Client: A tryptophan sits beside a tyrosine in a loop of my target, a DUF4406 domain-containing protein from a Treponema species. My binder is a nanobody, numbered sequentially along its chain.

Target: MKARVLYLSGAITNNPNYKIDFAVAYKKLTVAGYKVISPLDICDDGWDWNKCMRHCIEVLVTKCDAVAIIQSWYVSFGSELEMHIAEKLGMPVKTVEDWIEDWIKEGKENG

Starting nanobody: QVQLQESGGGLVQAGGSLRLSCAASGTSVSINAMGWYRQAPGKEREFVATIAVRGRTFYADSVKGRFTISRDNAKNTVYLQMNSLKPEDTAVYYCAVRLNDPSDTLYWGQGTQVTVSS

Consultant: That tryptophan is the target's W73, in a site combining loops with a helix that carries F77, E80, H84 and E87. However plausible they look, all structures and binding effects here are computed, not measured.

Client: The first candidate is R54E+R56N, in CDR2. R54 hydrogen-bonds to target H84 near the like-charged K88; R56 salt-bridges to target E87 and holds V93. Does binding improve?

Consultant: No, predicted binding is on a par, so the start remains the parent sequence. E54 still meets target H84 but lies near E80, and N56 only grazes E87. One repulsion replaces another, and the salt bridge seems dispensable here.

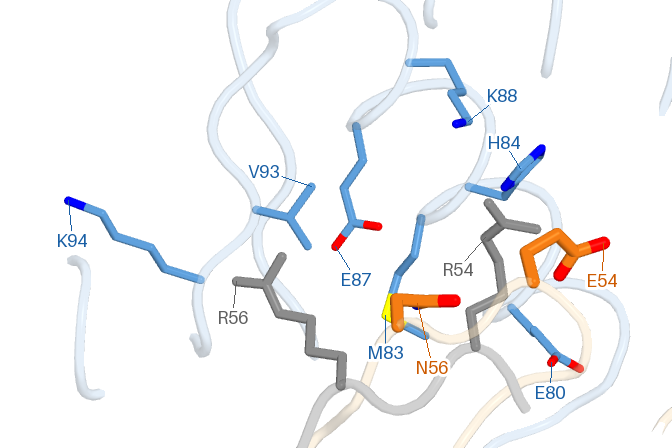
R54E+R56N near target E80, H84, E87 and V93, with old side chains gray, new ones orange and target residues blue. In every panel, a dashed line is a polar contact in that particular model; the text goes by what most predictions agree on, which may be fewer bonds.

Client: Next is T50V+V53P+N100G. T50 brushes target V75, V53 meets E80 with a backbone hydrogen bond, and N100 rests against F77. Stronger, weaker or no change?

Consultant: No real change is predicted, and the parent sequence stays. V50 fits closer to target V75, but proline loses the bond to E80 and glycine hardly reaches F77. Gains and losses may cancel.

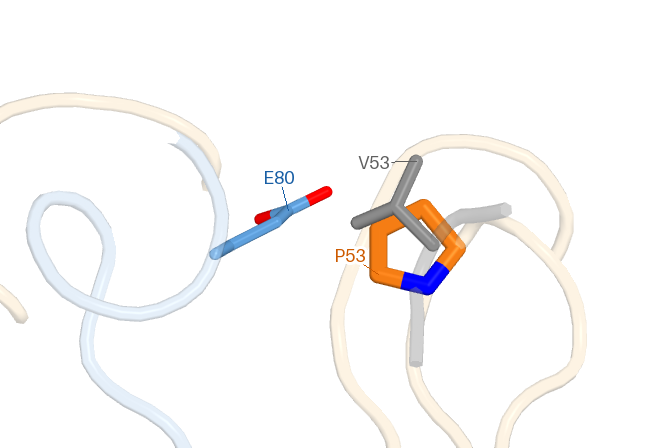
V53P beside target E80.

Client: In CDR3, D101 skims target F77, while D104 lies against T13, Y74, S76 and F77, hydrogen-bonding to N14 and the F77 backbone. Would D101E+D104P hurt the grip?

Consultant: Yes, the expected grip weakens, and no reliable binding arrangement emerges. Proline lacks both a backbone NH and aspartate's hydrogen-bond acceptors, a plausible cause, though D101E may contribute.

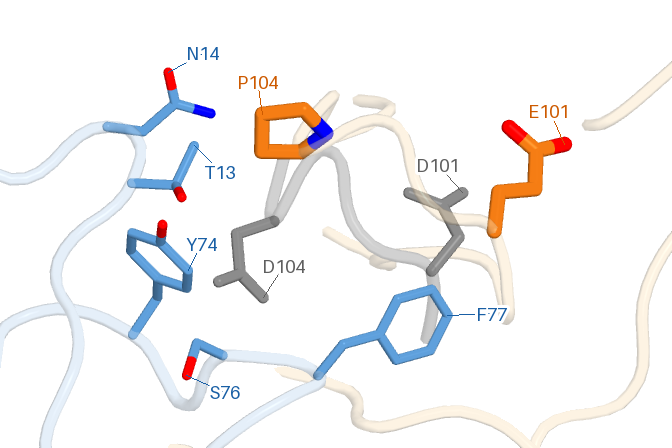
D101E+D104P near target T13, N14, Y74 and F77.

Client: Is R56M+Y59S+D104N tolerated? R56 pairs with target E87, Y59's backbone bonds to Q71, and D104 ties N14 to F77.

Consultant: No, predicted affinity falls, and the placement is uncertain. Asparagine keeps aspartate's shape without its charge, which might matter at the start of the target's helix, where backbone NH groups favor an anion. The other swaps cloud that reading.

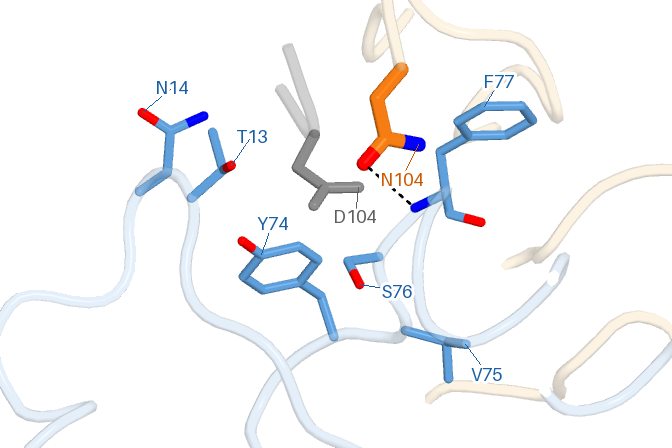
D104N among target T13, N14, S76 and F77.

Client: F58 nestles against target I69, V75, M83 and T95, and S103's backbone bonds to N14. Does F58Y+S103Y bind better?

Consultant: No, modelled binding declines, with no dependable pose. A hydroxyl may suit that largely greasy patch poorly, or Y103 may crowd the target's loop.

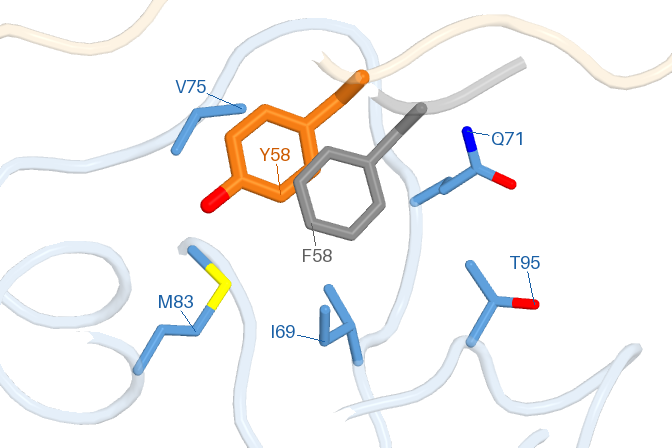
F58Y against target I69, V75, M83 and T95.

Client: How would you classify R56Q+Y59L+R98P? R56 holds target E87 and Y59 holds Q71. R98 spans target Y74 to F77, bonding to V75's backbone and salt-bridging to E80.

Consultant: As a weaker binder in the prediction, without a settled position. Proline could distort the base of CDR3, but I can't separate that from the CDR2 swaps.

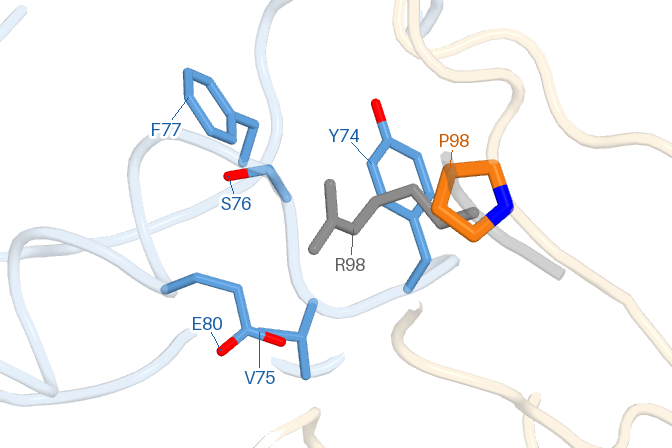
R98P laid onto the earlier design's pose, by target Y74, V75, F77 and E80.

Client: A33, in CDR1, lightly touches target V75 and E80, and L106 leans on Y74. Would A33S+L106V loosen the hold?

Consultant: No, it is predicted to improve it, and this becomes the parent sequence. S33 and V106 keep much the same partners, and binder D104 loses some contact with target F77. The contacts don't explain the gain.

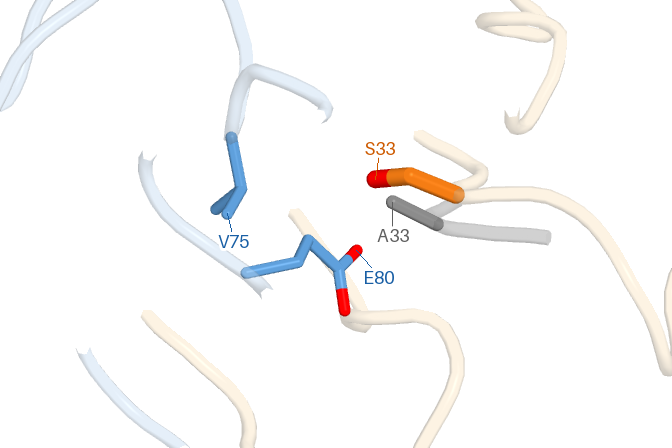
A33S near target V75 and E80.

Client: N100 lies against target F77, and V106 against Y74. Can I make N100D+V106I without losing affinity?

Consultant: Yes, computed affinity is about unchanged, so the parent sequence stands. D100 keeps target F77, I106 also reaches W73, and binder D104 gains a hydrogen bond to Y74. Both positions seem to accept similar side chains.

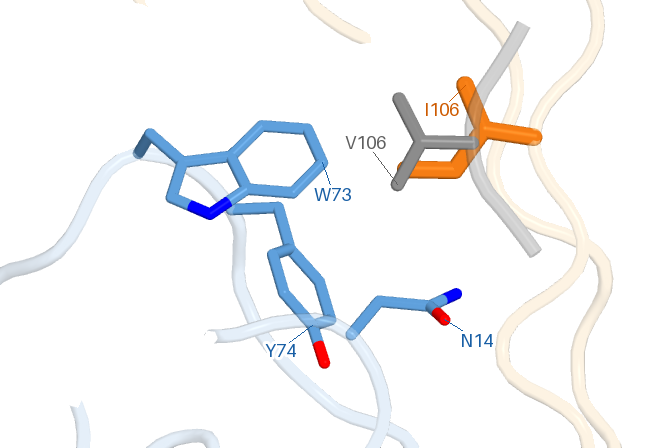
V106I near target N14, W73 and Y74.

Client: T50 just brushes target W73 to V75, while D104 bonds to N14 and F77. Is T50S+D104V an improvement?

Consultant: No, predicted binding drops sharply, and the pose is unresolved. Valine's side chain cannot hydrogen-bond, which makes it the likelier culprit, although T50S is not tested alone.

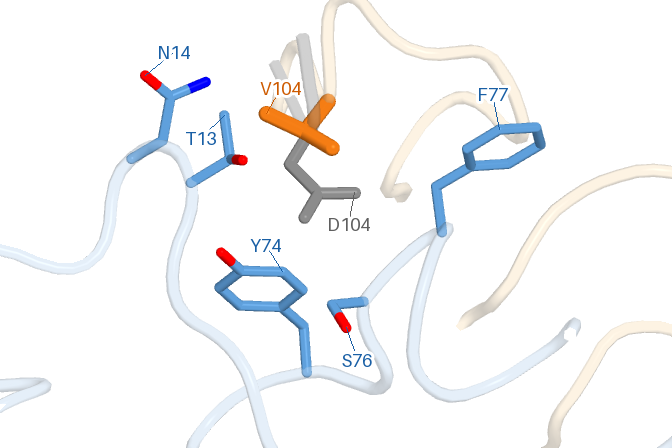
D104V beside target T13, N14, S76 and F77.

Client: Where does A52H+V53Y+R54N fall: stronger, weaker or level? A52 sits against target V75, V53 against E80, and R54 bonds to H84.

Consultant: Far weaker by prediction, with no trustworthy fit. Two new rings may crowd CDR2 against the target's helix.

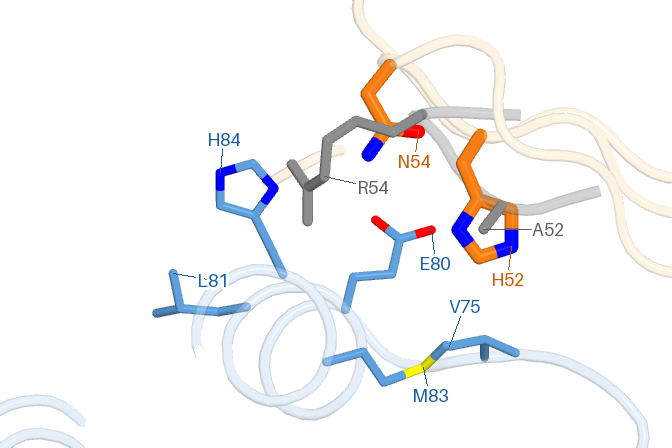
A52H+R54N near target V75, E80, M83 and H84.

Client: Would V53Y+R98N damage binding? Both old residues contact target E80, and R98 also covers Y74 to F77.

Consultant: Yes, modelled binding weakens. Y53 still touches target E80 but loses the backbone bond. N98 keeps Y74 and the V75 bond, giving up S76, F77 and the E80 salt bridge. Thinner contact may be responsible, though neither swap is isolated.

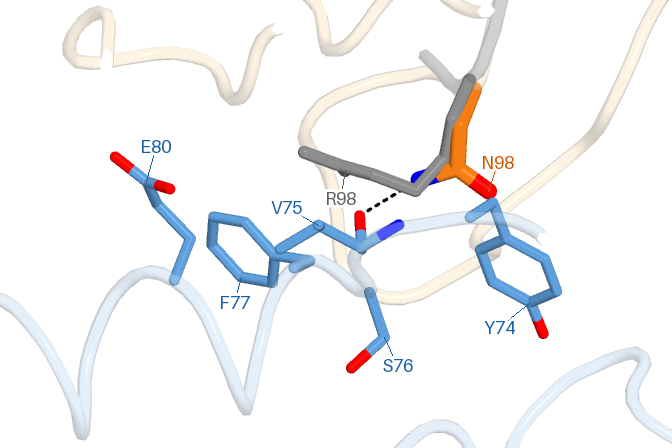
R98N facing target Y74, V75, F77 and E80.

Client: P102 rests on target W49 and F77, and D104 bonds to N14 and F77. Does affinity survive P102A+D104S?

Consultant: No, a large loss is predicted, and the binder finds no clear seat. Proline suits aromatic faces and stiffens loops, so trimming it along with the aspartate probably undermines CDR3.

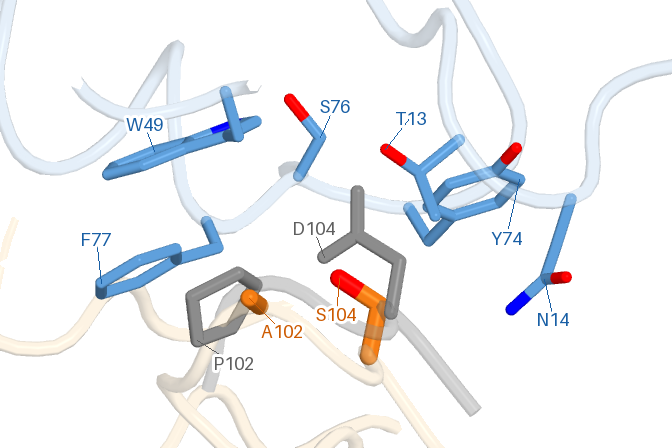
P102A+D104S near target N14, W49, Y74 and F77.

Client: Now V53I+R98V+S103T. V53 meets target E80, R98 bonds to V75 and E80, and S103 grazes T13 and N14. Does it beat the parent sequence?

Consultant: Yes, predicted binding improves, and all three swaps carry forward. I53 and T103 keep their partners, while V98 touches only target Y74. Binder S33 takes over bonding to the V75 backbone, F47 meets W73, and D104 bonds to Y74. A compact nonpolar residue may let its neighbors settle, so the lost salt bridge alone is a poor explanation for the previous R98N result.

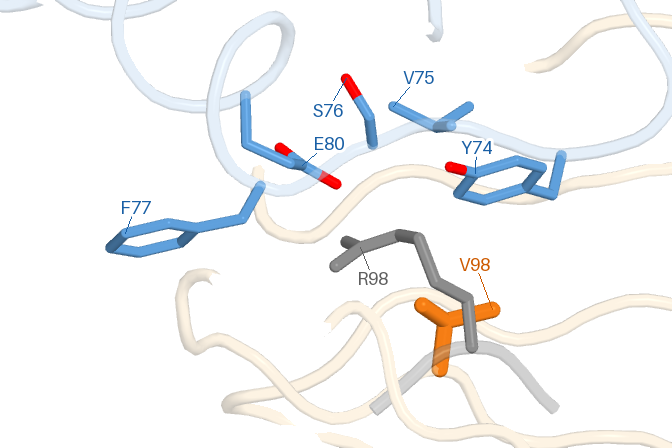
R98V facing target Y74, V75, F77 and E80.

Client: Which bin for A52K+R56Y+P102Y? A52 skims target V75, E80 and M83; R56 holds E87 and V93; P102 meets W49 and F77.

Consultant: Much weaker, as computed, with no convincing pose. Lysine may not fit in alanine's space, and either tyrosine could add crowding.

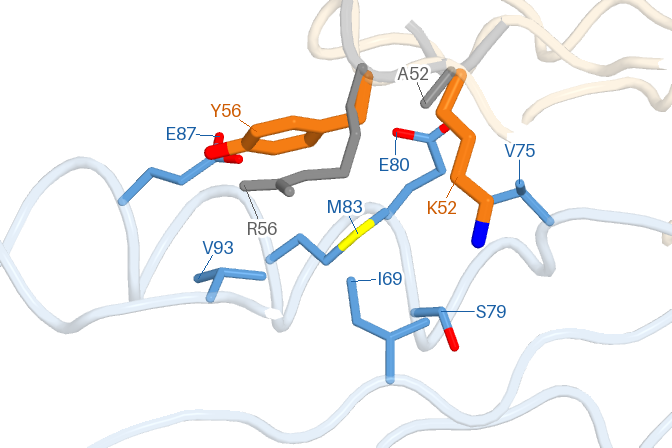
A52K+R56Y laid onto the earlier design's pose, near target V75, E80, M83 and E87.

Client: N100 touches target F77, and D101 scarcely does. Would N100W+D101M hurt?

Consultant: Yes, the predicted grip is far weaker and the placement unreliable. Glycine and aspartate pass at binder position 100, so tryptophan may be too large, or D101 may help shape the loop.

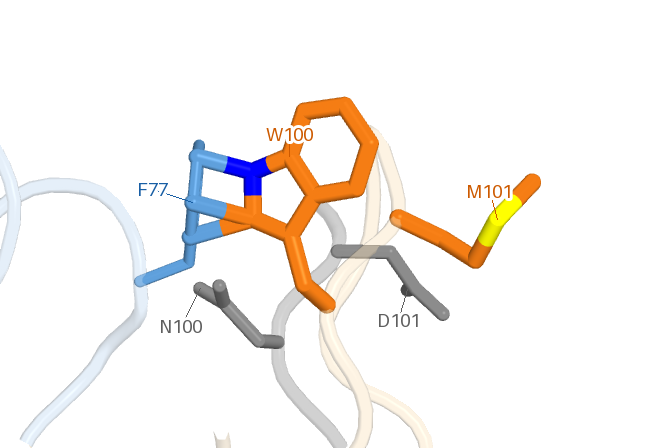
N100W+D101M beside target F77.

Client: F58 covers target I69, Q71, V75 and T95, and D101 skirts F77. Is F58L+D101T tolerated?

Consultant: No, expected affinity plunges, and no firm arrangement appears. Leucine may fill the patch less well than a flat ring, but D101 changes too.

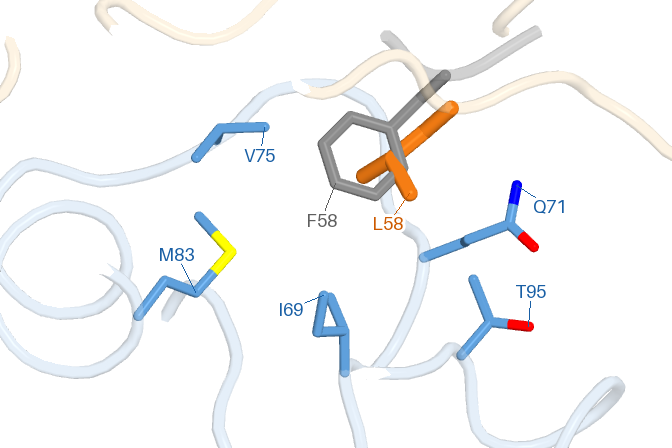
F58L against target I69, Q71, V75 and T95.

Client: S33 bonds to the target's V75 backbone, D101 brushes F77, and D104 bonds to N14, Y74 and F77. Does S33A+D101W+D104K improve matters?

Consultant: No, modelled binding declines steeply, leaving the pose in doubt. The swaps remove a bonding hydroxyl, add bulk and reverse a charge, and any of these could cost.

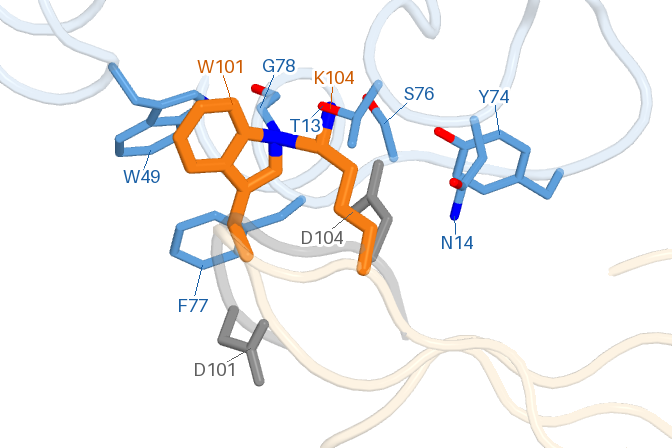
D101W+D104K laid onto the earlier design's pose, near target N14, W49, Y74 and F77.

Client: Stronger, weaker or unchanged for A52N+P102D? A52 lies just by target V75, E80 and M83, and P102 against W49 and F77.

Consultant: Far weaker is the prediction, without a credible complex. Aspartate is probably a poor partner for those rings, and asparagine may be cramped at binder position 52.

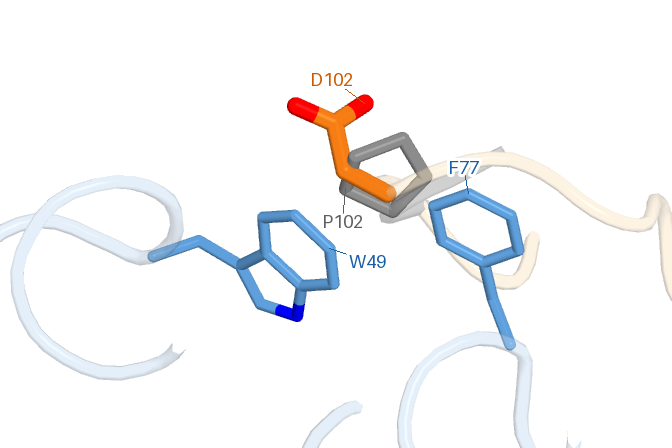
P102D beside target W49 and F77.

Client: S28 has no lasting target contact, and Y59's backbone bonds to target Q71. Would S28I+Y59A harm the grip?

Consultant: No, it is predicted to strengthen it, giving a new parent sequence. I28 still has no steady partner and A59 only grazes target Q71. Binder N32 now bonds to the V75 and S76 backbones and touches E80, while I53 loses its bond to E80, and contacts with V93 and T95 recede. The effect looks indirect, perhaps a shift of CDR1.

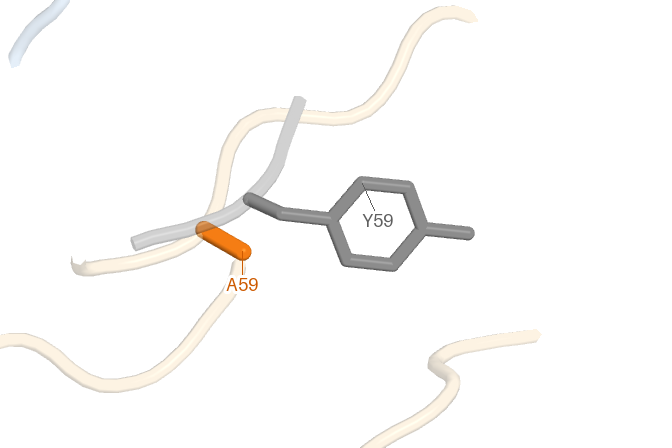
Y59A, with no target residue close enough to be drawn.

Client: Which design comes out best overall?

Consultant: That one, combining S28I+A33S+V53I+Y59A+R98V+S103T+L106V. Its predicted binding is far better than the start's, and its interface is confidently modelled.

Final nanobody: QVQLQESGGGLVQAGGSLRLSCAASGTIVSINSMGWYRQAPGKEREFVATIAIRGRTFAADSVKGRFTISRDNAKNTVYLQMNSLKPEDTAVYYCAVVLNDPTDTVYWGQGTQVTVSS

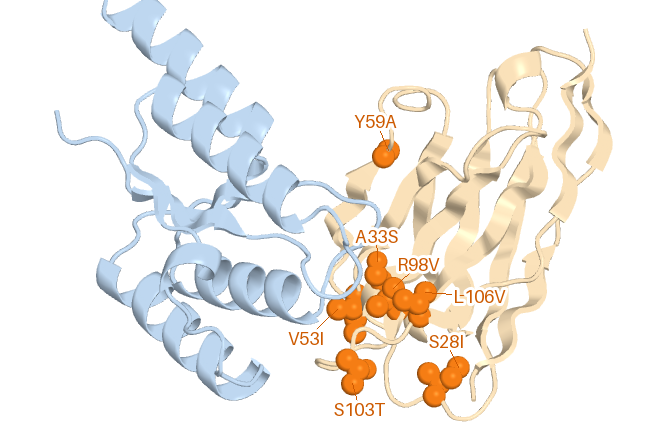
The final complex, target pale blue and binder pale orange, with side chains that differ from the start as orange spheres.

Client: What does this target want from a binder?

Consultant: The predictions favor close cover of the target's W73 to S76 loop. Binder Y37, F47 and V106 surround W73, compact T50 and V98 meet Y74, and small polar N32 and S33 bond to the loop's backbone. Binder F58 lays a ring over target I69 and V75. In CDR3, they favor proline at 102 against target W49 and F77, and aspartate at 104 bonding to N14, Y74 and F77. Binder R54 and R56 complement the acidic E80 and E87, though they seem replaceable in the starting design.

The predictions disfavor enlarging binder A52, putting big aromatics at 53 or 100, and replacing F58, D101, P102 or D104. Those swaps always come with others, so each warning is an inference.